The target is a MarR family transcriptional regulator from Eubacteriales.

Target sequence: MTTNEASKQVARYYHVWRETNRIYSDWAKKHDISYNALLILYSLWNAKHYCTQKMICDQWMLPKQTVNTILKEFEKKELVFFGSTPYDHRKRGIRLTDAGIAYAQDVIPKLMELETQAMEKMGKDRADALIENTALFIDYFKEGMNHE

Starting binder: MTPEERRKEALRVKIREQIAYLAEHGGKNYFMTVLQFAAADLEEFILDDLAYTANVLSVLVRRVKAAQ

In silico complex, binder last:
């Protein structure tokens, strides 16, 4: 593959990536919340028993101030509360309130269903190829960065 | 069986009953929720994880009952 051909493939890759992000942005808009608020709600819904601000920041590559602002908005709406984590009293966990659980149930599971249905239509071989080829691109990119 | 192990098993039983209730009465809106919780490996959960899980499911079960 020539450098010019590779450059064109990078552009196509970014187009697909942007359209993927648009799907989630559109879902957030439908539910009258920001894209970042949807990501945070997704993390809270999928957490087993607690979620920390650090976990959310790391999962979505979001600045601490952005996550804190949205969590404070959720707290004001009585969707979340803060408490001690089970294993480290110095870390504050974030949990959904009863209202937050009901709200997240209305927003997150249908989105997850649509994701799952799309993946089912791809089938195992195409789904595995998508994931494995994306991971390989990331590995080669990181390899190039490490040699700089 | 230790007292903590008895409490864990009691919560696992409650969680399984809550999942079954949602599967039977929750309809399509709870399909993915039921799938997610049914896939959880409850034997690997510590007591606090089980307690939180039971609370989440209790909220959802009450909501389904209120809608009937």
């Amino acid at each position: 593959m020539t450098t010019n051909e590779a450059s064109k493939q990078v552009a196509r890759y970014y187009h697909v990536w942007r359209e993927t992000n648009r799907i989630y942005s559109d879902w957030a808009k439908k539910h009258d919340i920001s894209y970042n608020a949807l990501l945070i709600l997704y993390s809270l819904w999928n957490a087993k028993h607690y979620c920390t601000q650090k976990m959310i920041c790391d999962q979505w590559m979001l600045p601490k101030q952005t996550v804190n602002t949205i969590l404070k908005e959720f707290e004001k709406k009585e969707l979340v509360f803060f408490g001690s984590t089970p294993y480290d009293h110095r870390k504050r966990g974030i949990r959904l309130t009863d209202a937050g659980i009901a709200y997240a149930q209305d927003v997150i599971p249908k989105l997850m269903e649509l994701e799952t249905q799309a993946m089912e239509k791809m089938g195992k071989d195409r789904a595995d190829a998508l994931i494995e080829n994306t991971a390989l691109f990331i590995d080669y990119f990181k390899e190039g960065m490490n040699h700089e | 069986m230790t007292p903590e192990e008895r409490r864990k098993e009691a919560l696992r039983v409650k969680i399984r009953e809550q999942i079954a209730y949602l599967a039977e009465h929750g309809g399509k809106n709870y399909f993915m929720t039921v799938l997610q919780f049914a896939a959880a490996d409850l034997e690997e959960f510590i007591l606090d994880d089980l307690a939180y899980t039971a609370n989440v499911l209790s909220v959802l079960v009450r909501r389904v009952k209120a809608a009937q």

All structures and effects on binding described here come from prediction, not laboratory measurement.

## Trial 1: Tyr52 and Leu60

The binder takes glycine in place of Tyr52, which rests on target Arg95, and glutamine in place of Leu60, which rests on target Ile101 and Gln105. The predicted hold is much looser than that of the reference (the best design so far, here the starting binder). No reliable pose emerges, perhaps because both substitutions remove nonpolar surface.

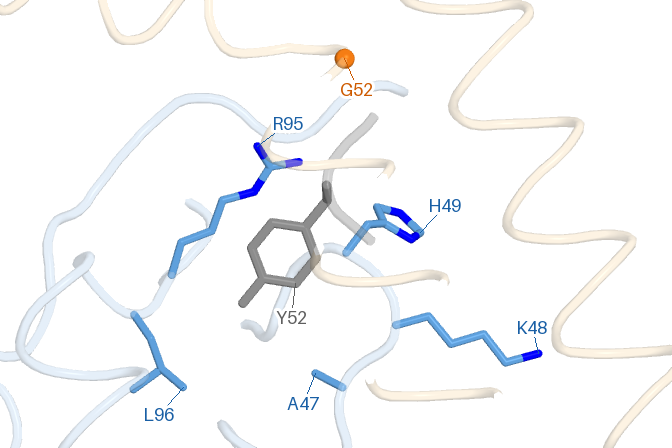
Glycine in place of Tyr52 near target His49, Arg95 and Leu96, overlaid on the reference pose, with the old side chain gray, the new residue orange and the target blue. In every panel, a dashed line is a polar contact in that particular model; a bond that most other predictions lack is treated as absent in the text.

## Trial 2: Ile46 and Tyr52

Aspartate goes in place of Ile46, a loop residue against target Tyr87, and phenylalanine in place of Tyr52. Due to this pair, the modelled interaction is badly undermined, and the binder's placement becomes uncertain. Either the charge beside an aromatic ring or the missing hydroxyl could be responsible.

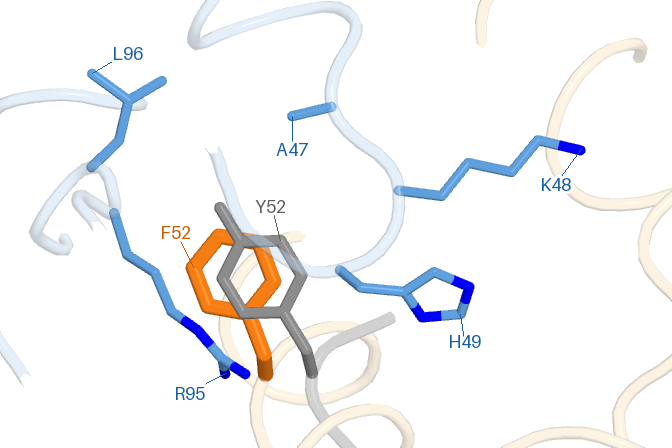
Phenylalanine in place of Tyr52, near target His49, Arg95 and Leu96.

## Trial 3: Met32 and Tyr52

This trial puts leucine in place of Met32, which lies across target Pro109, Met112 and Glu113, and arginine in place of Tyr52. When these enter the reference, predicted binding declines sharply, with no dependable pose. Arginine may repel target Arg95, and leucine lacks methionine's reach.

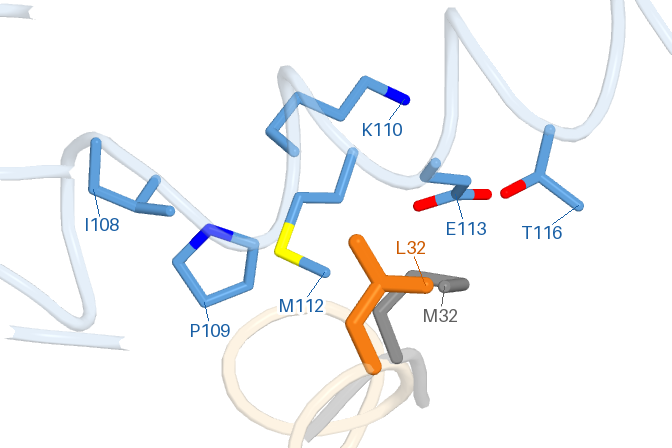
Leucine in place of Met32 near target Pro109, Met112 and Glu113, overlaid on the reference pose.

## Trial 4: Met32 and Asp49

Lysine comes in place of Met32, and asparagine in place of Asp49, which hydrogen-bonds to target His49. Compared with the reference, this binder shows a large loss of predicted affinity and cannot be placed confidently. Lysine may suit the partly nonpolar patch poorly, while asparagine gives up a potentially useful charge.

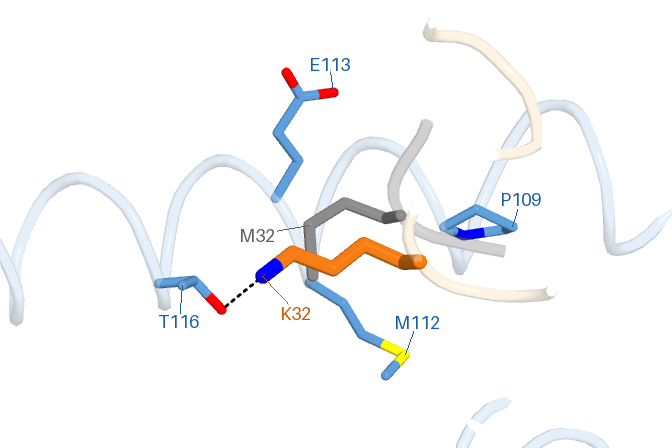
Lysine in place of Met32, near target Pro109, Met112, Glu113 and Thr116.

## Trial 5: Asn29 and Asn55

The substitutions are aspartate in place of Asn29, which has a backbone hydrogen bond with target Gln105, and arginine in place of Asn55, which grazes target Asp98 and Ile101. The computed effect on binding is positive, and both are carried into the reference. Asp29 keeps the bond, while Arg55 forms a salt bridge with Asp98. That charge pairing is the likelier cause, though it is not tested alone.

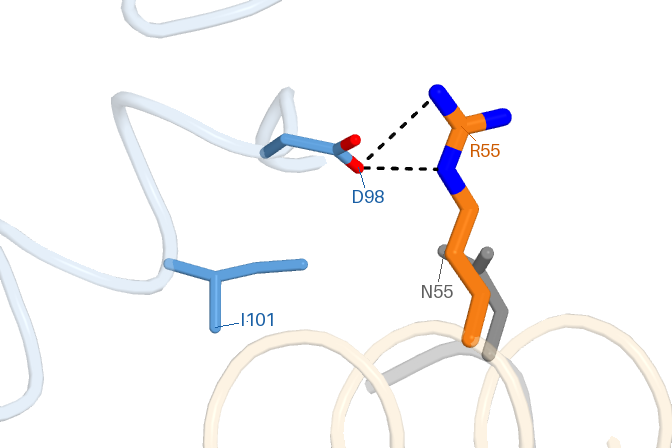
Arginine in place of Asn55, beside target Asp98 and Ile101.

## Trial 6: Phe31 and Ile46

Lysine goes in place of Phe31, which has no lasting target contact, and leucine in place of Ile46, which in the reference touches target Pro86 and Tyr87. The pair leaves the predicted hold tighter, and both join the reference. Lys31 also has no stable contact, and Leu46 retains only Tyr87, so the contacts do not explain the gain.

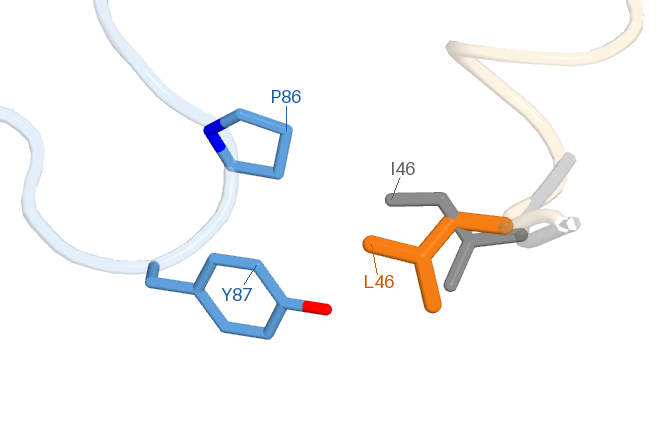
Leucine in place of Ile46, beside target Pro86 and Tyr87.

## Trial 7: Arg55 and Val56

The binder takes tyrosine in place of Arg55, the partner of target Asp98, and leucine in place of Val56, which sits on target Ile101. The modelled interaction is severely weakened as a result. Both new residues touch Ile101, and Tyr55 hydrogen-bonds to Asp98. That bond may be a poor replacement for the salt bridge, or leucine may crowd the site.

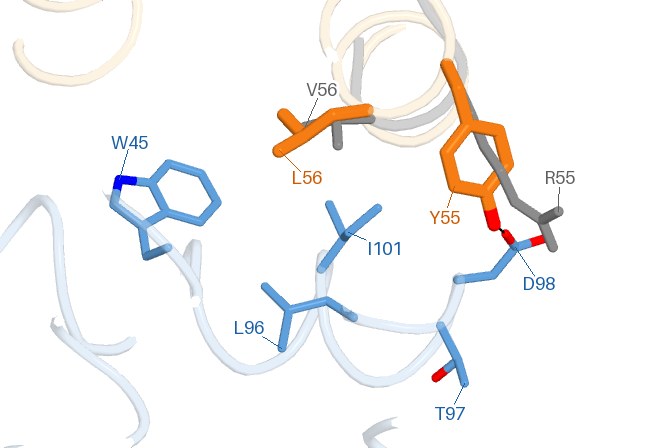
Tyrosine in place of Arg55 and leucine in place of Val56, near target Asp98 and Ile101.

## Trial 8: Asp48 and Asp49

Asparagine comes in place of Asp48, and glycine in place of Asp49. In the reference both aspartates form salt bridges with target Arg95, and they contact target Pro86 and His49, respectively. With these substitutions, predicted binding falls steeply. Asn48 only brushes Pro86, and Gly49 only brushes target Lys48 and His49. Losing both charges around Arg95 probably loosens this end of the helix.

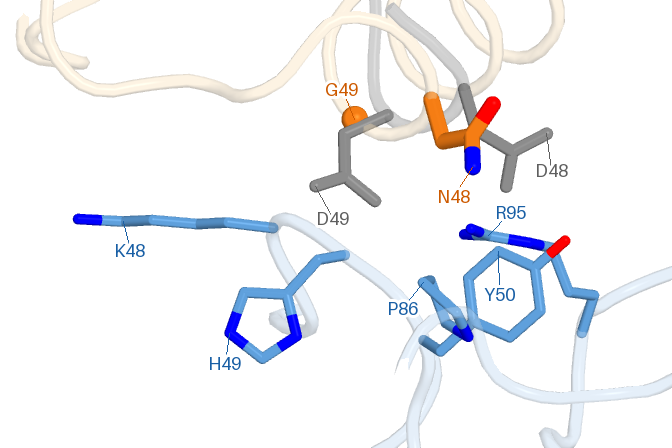
Asparagine in place of Asp48 and glycine in place of Asp49, near target His49, Pro86 and Arg95.

## Trial 9: Tyr30 and Arg63

Leucine goes in place of Tyr30, which leans on target Gln105, and tyrosine in place of Arg63, which bonds to the backbone of target Ala102 and pairs with target Asp106. Against the reference, predicted affinity is far lower. Tyr63 instead touches Gln105, and Leu30 moves to target Pro109. Binder residues 29 and 33 lose their hydrogen bonds with Gln105, while 31 and 32 gain backbone bonds with target Glu113, suggesting that their helix slips.

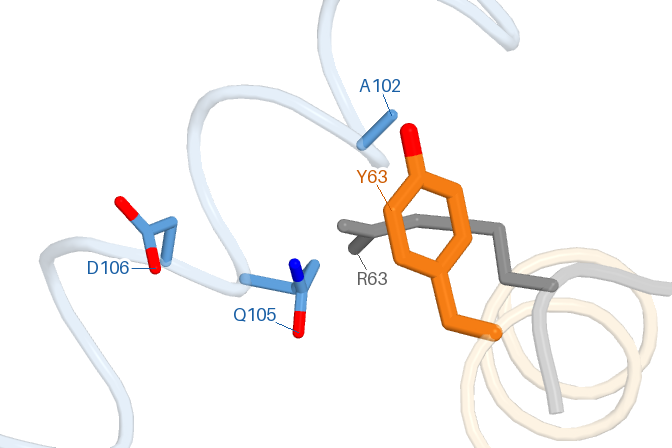
Tyrosine in place of Arg63, near target Ala102, Gln105 and Asp106.

## Trial 10: Phe37 and Arg63

This trial puts leucine in place of Phe37, which skims target Trp45, and lysine in place of Arg63. The effect on predicted binding is negative. Lys63 keeps the salt bridge to target Asp106 but not the bond to the Ala102 backbone. Leu37 makes no regular contact, and binder Gln36 loses its hydrogen bond to Trp45. Either missing bond could account for the decline.

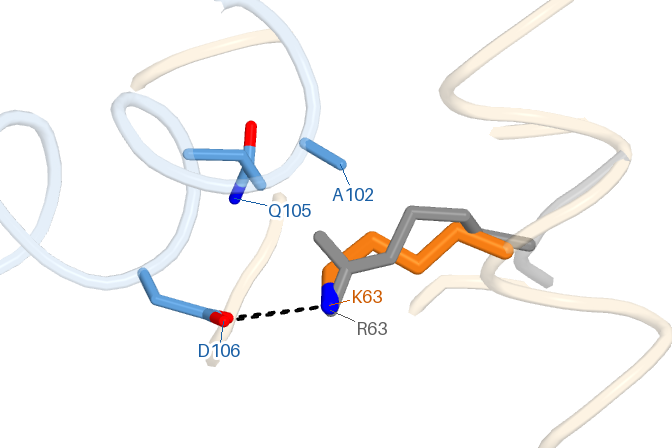
Lysine in place of Arg63, near target Ala102, Gln105 and Asp106.

## Trial 11: Leu60 and Arg62

Lysine comes in place of Leu60, over target Ile101 and Gln105, and glutamate in place of Arg62, which pairs with target Asp98. They leave the modelled hold far looser, without a trustworthy pose. Glutamate probably repels Asp98, and lysine brings charge to a nonpolar contact.

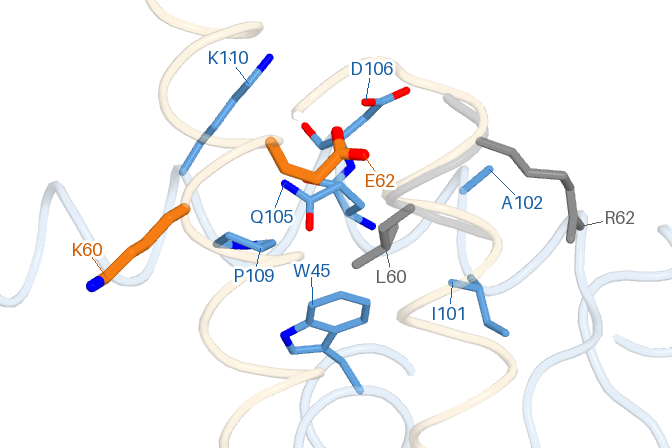
Lysine in place of Leu60 and glutamate in place of Arg62 near target Trp45, Ile101 and Gln105, overlaid on the reference pose.

## Trial 12: Leu46 and Arg55

The substitutions are glutamate in place of Leu46, against target Tyr87, and asparagine in place of Arg55, against target Asp98. Due to these, the predicted interaction is undermined. Glu46 loses the contact with Tyr87, and Asn55 offers only a hydrogen bond to Asp98. Both losses plausibly contribute.

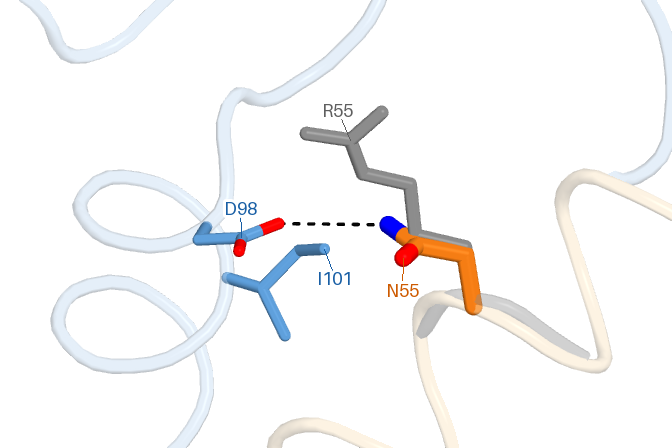
Asparagine in place of Arg55, beside target Asp98 and Ile101.

## Trial 13: Val56 and Leu60

Alanine goes in place of Val56, and phenylalanine in place of Leu60, both originally against target Ile101. When they are introduced, computed binding declines. Both still touch Ile101 and Phe60 also reaches target Trp45, but binder Leu46 leaves target Tyr87. The altered sizes may shift how the binder sits.

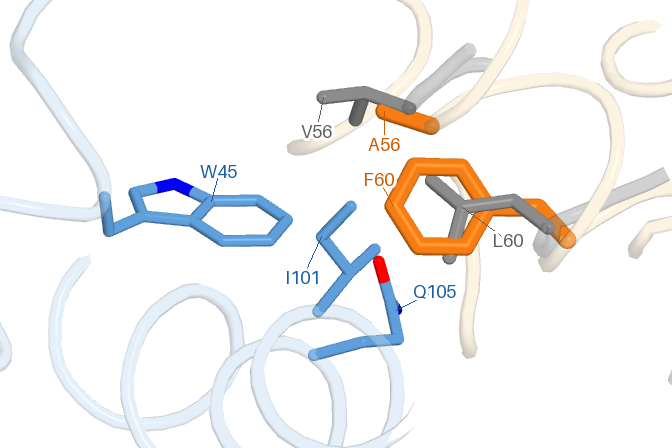
Alanine in place of Val56 and phenylalanine in place of Leu60, near target Trp45, Ile101 and Gln105.

## Trial 14: Tyr30 and Val56

The binder takes tryptophan in place of Tyr30, on target Gln105, and isoleucine in place of Val56, on target Ile101. Relative to the reference, it shows a large loss of predicted affinity. Both contacts persist, although binder Asp29 loses its backbone bond with Gln105. Added bulk may be at fault, but the contacts hardly explain so large a drop.

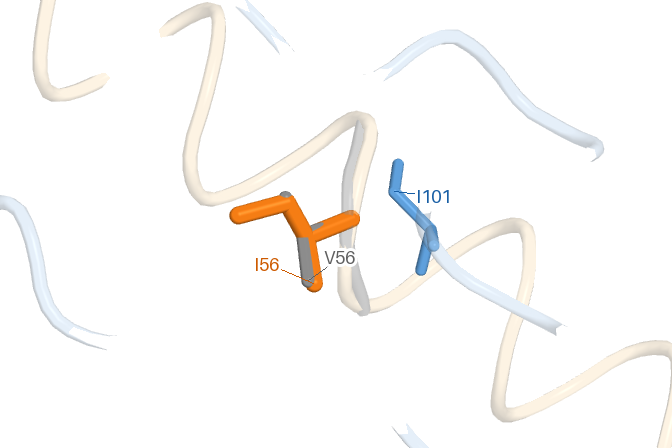
Isoleucine in place of Val56, beside target Ile101.

## Trial 15: Arg55 and Leu60

Glutamate comes in place of Arg55, which pairs with target Asp98, and lysine in place of Leu60, which covers target Ile101. The predicted effect is strongly negative, and the pose is unresolved. As in trial 11, the likely causes are an acid facing Asp98 and a charge against Ile101.

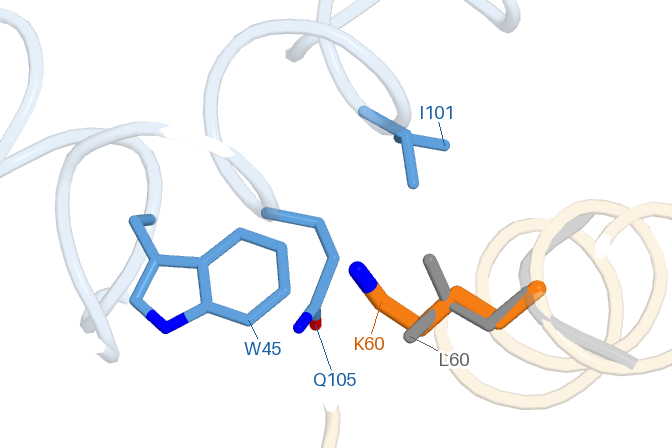
Lysine in place of Leu60 near target Trp45, Ile101 and Gln105, overlaid on the reference pose.

## Trial 16: Glu44 and Tyr52

Lysine goes in place of Glu44, which grazes target His49, and valine in place of Tyr52, which in the reference rests on target Arg95 and hydrogen-bonds to the Leu96 backbone. The predicted hold is much looser, with no credible pose. Valine has neither ring nor hydroxyl, and lysine may be unwelcome near target Lys48.

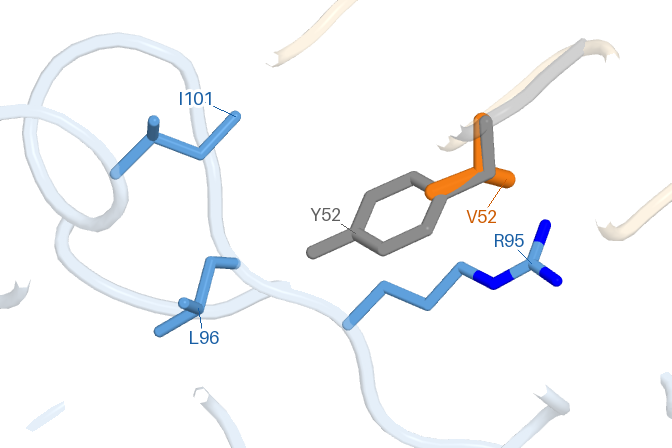
Valine in place of Tyr52 near target Arg95, Leu96 and Ile101, overlaid on the reference pose.

## What the predictions favor

The best design comes from trial 6 and carries Asp29, Lys31, Leu46 and Arg55. It has a confidently modelled interface and is predicted to bind far better than the starting binder.

Final binder: MTPEERRKEALRVKIREQIAYLAEHGGKDYKMTVLQFAAADLEEFLLDDLAYTARVLSVLVRRVKAAQ

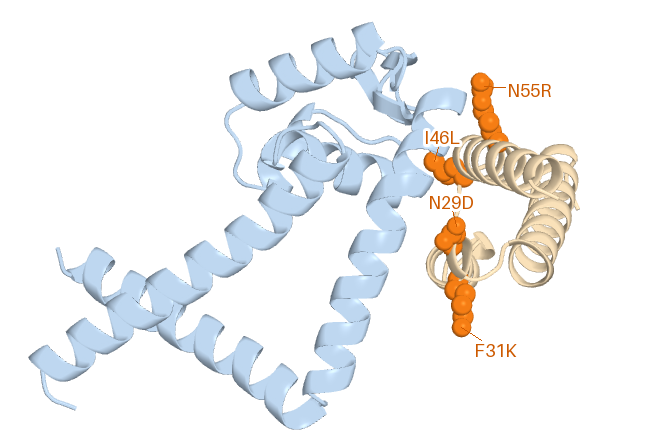
The final complex, with the target pale blue, the binder pale orange and the side chains that differ from the start as orange spheres.

Because all substitutions come in pairs, preferences at single positions are inferences. The predictions favor complementary charges along the binder's third helix: aspartates at 48 and 49 for target Arg95, arginines at 55 and 62 for target Asp98, and arginine at 63 for target Asp106 and the Ala102 backbone. They also favor tyrosine at 52, whose ring and hydroxyl suit target Arg95 and the Leu96 backbone. Target Ile101 appears best covered by valine at 56 and leucine at 60, and target Tyr87 by leucine at 46.

On the second helix, the predictions favor Tyr30 against target Gln105 and a flexible, nonpolar Met32 across target Pro109 to Thr116. Binder Thr33 and Gln36, never varied, supply hydrogen bonds to target Gln105, Trp45 and Asn46.

The changes to avoid, by these predictions, are acids facing target Asp98, neutralizing the binder's aspartate pair, replacing Tyr52, resizing Val56, and putting polar or charged side chains at binder positions 32, 46 or 60.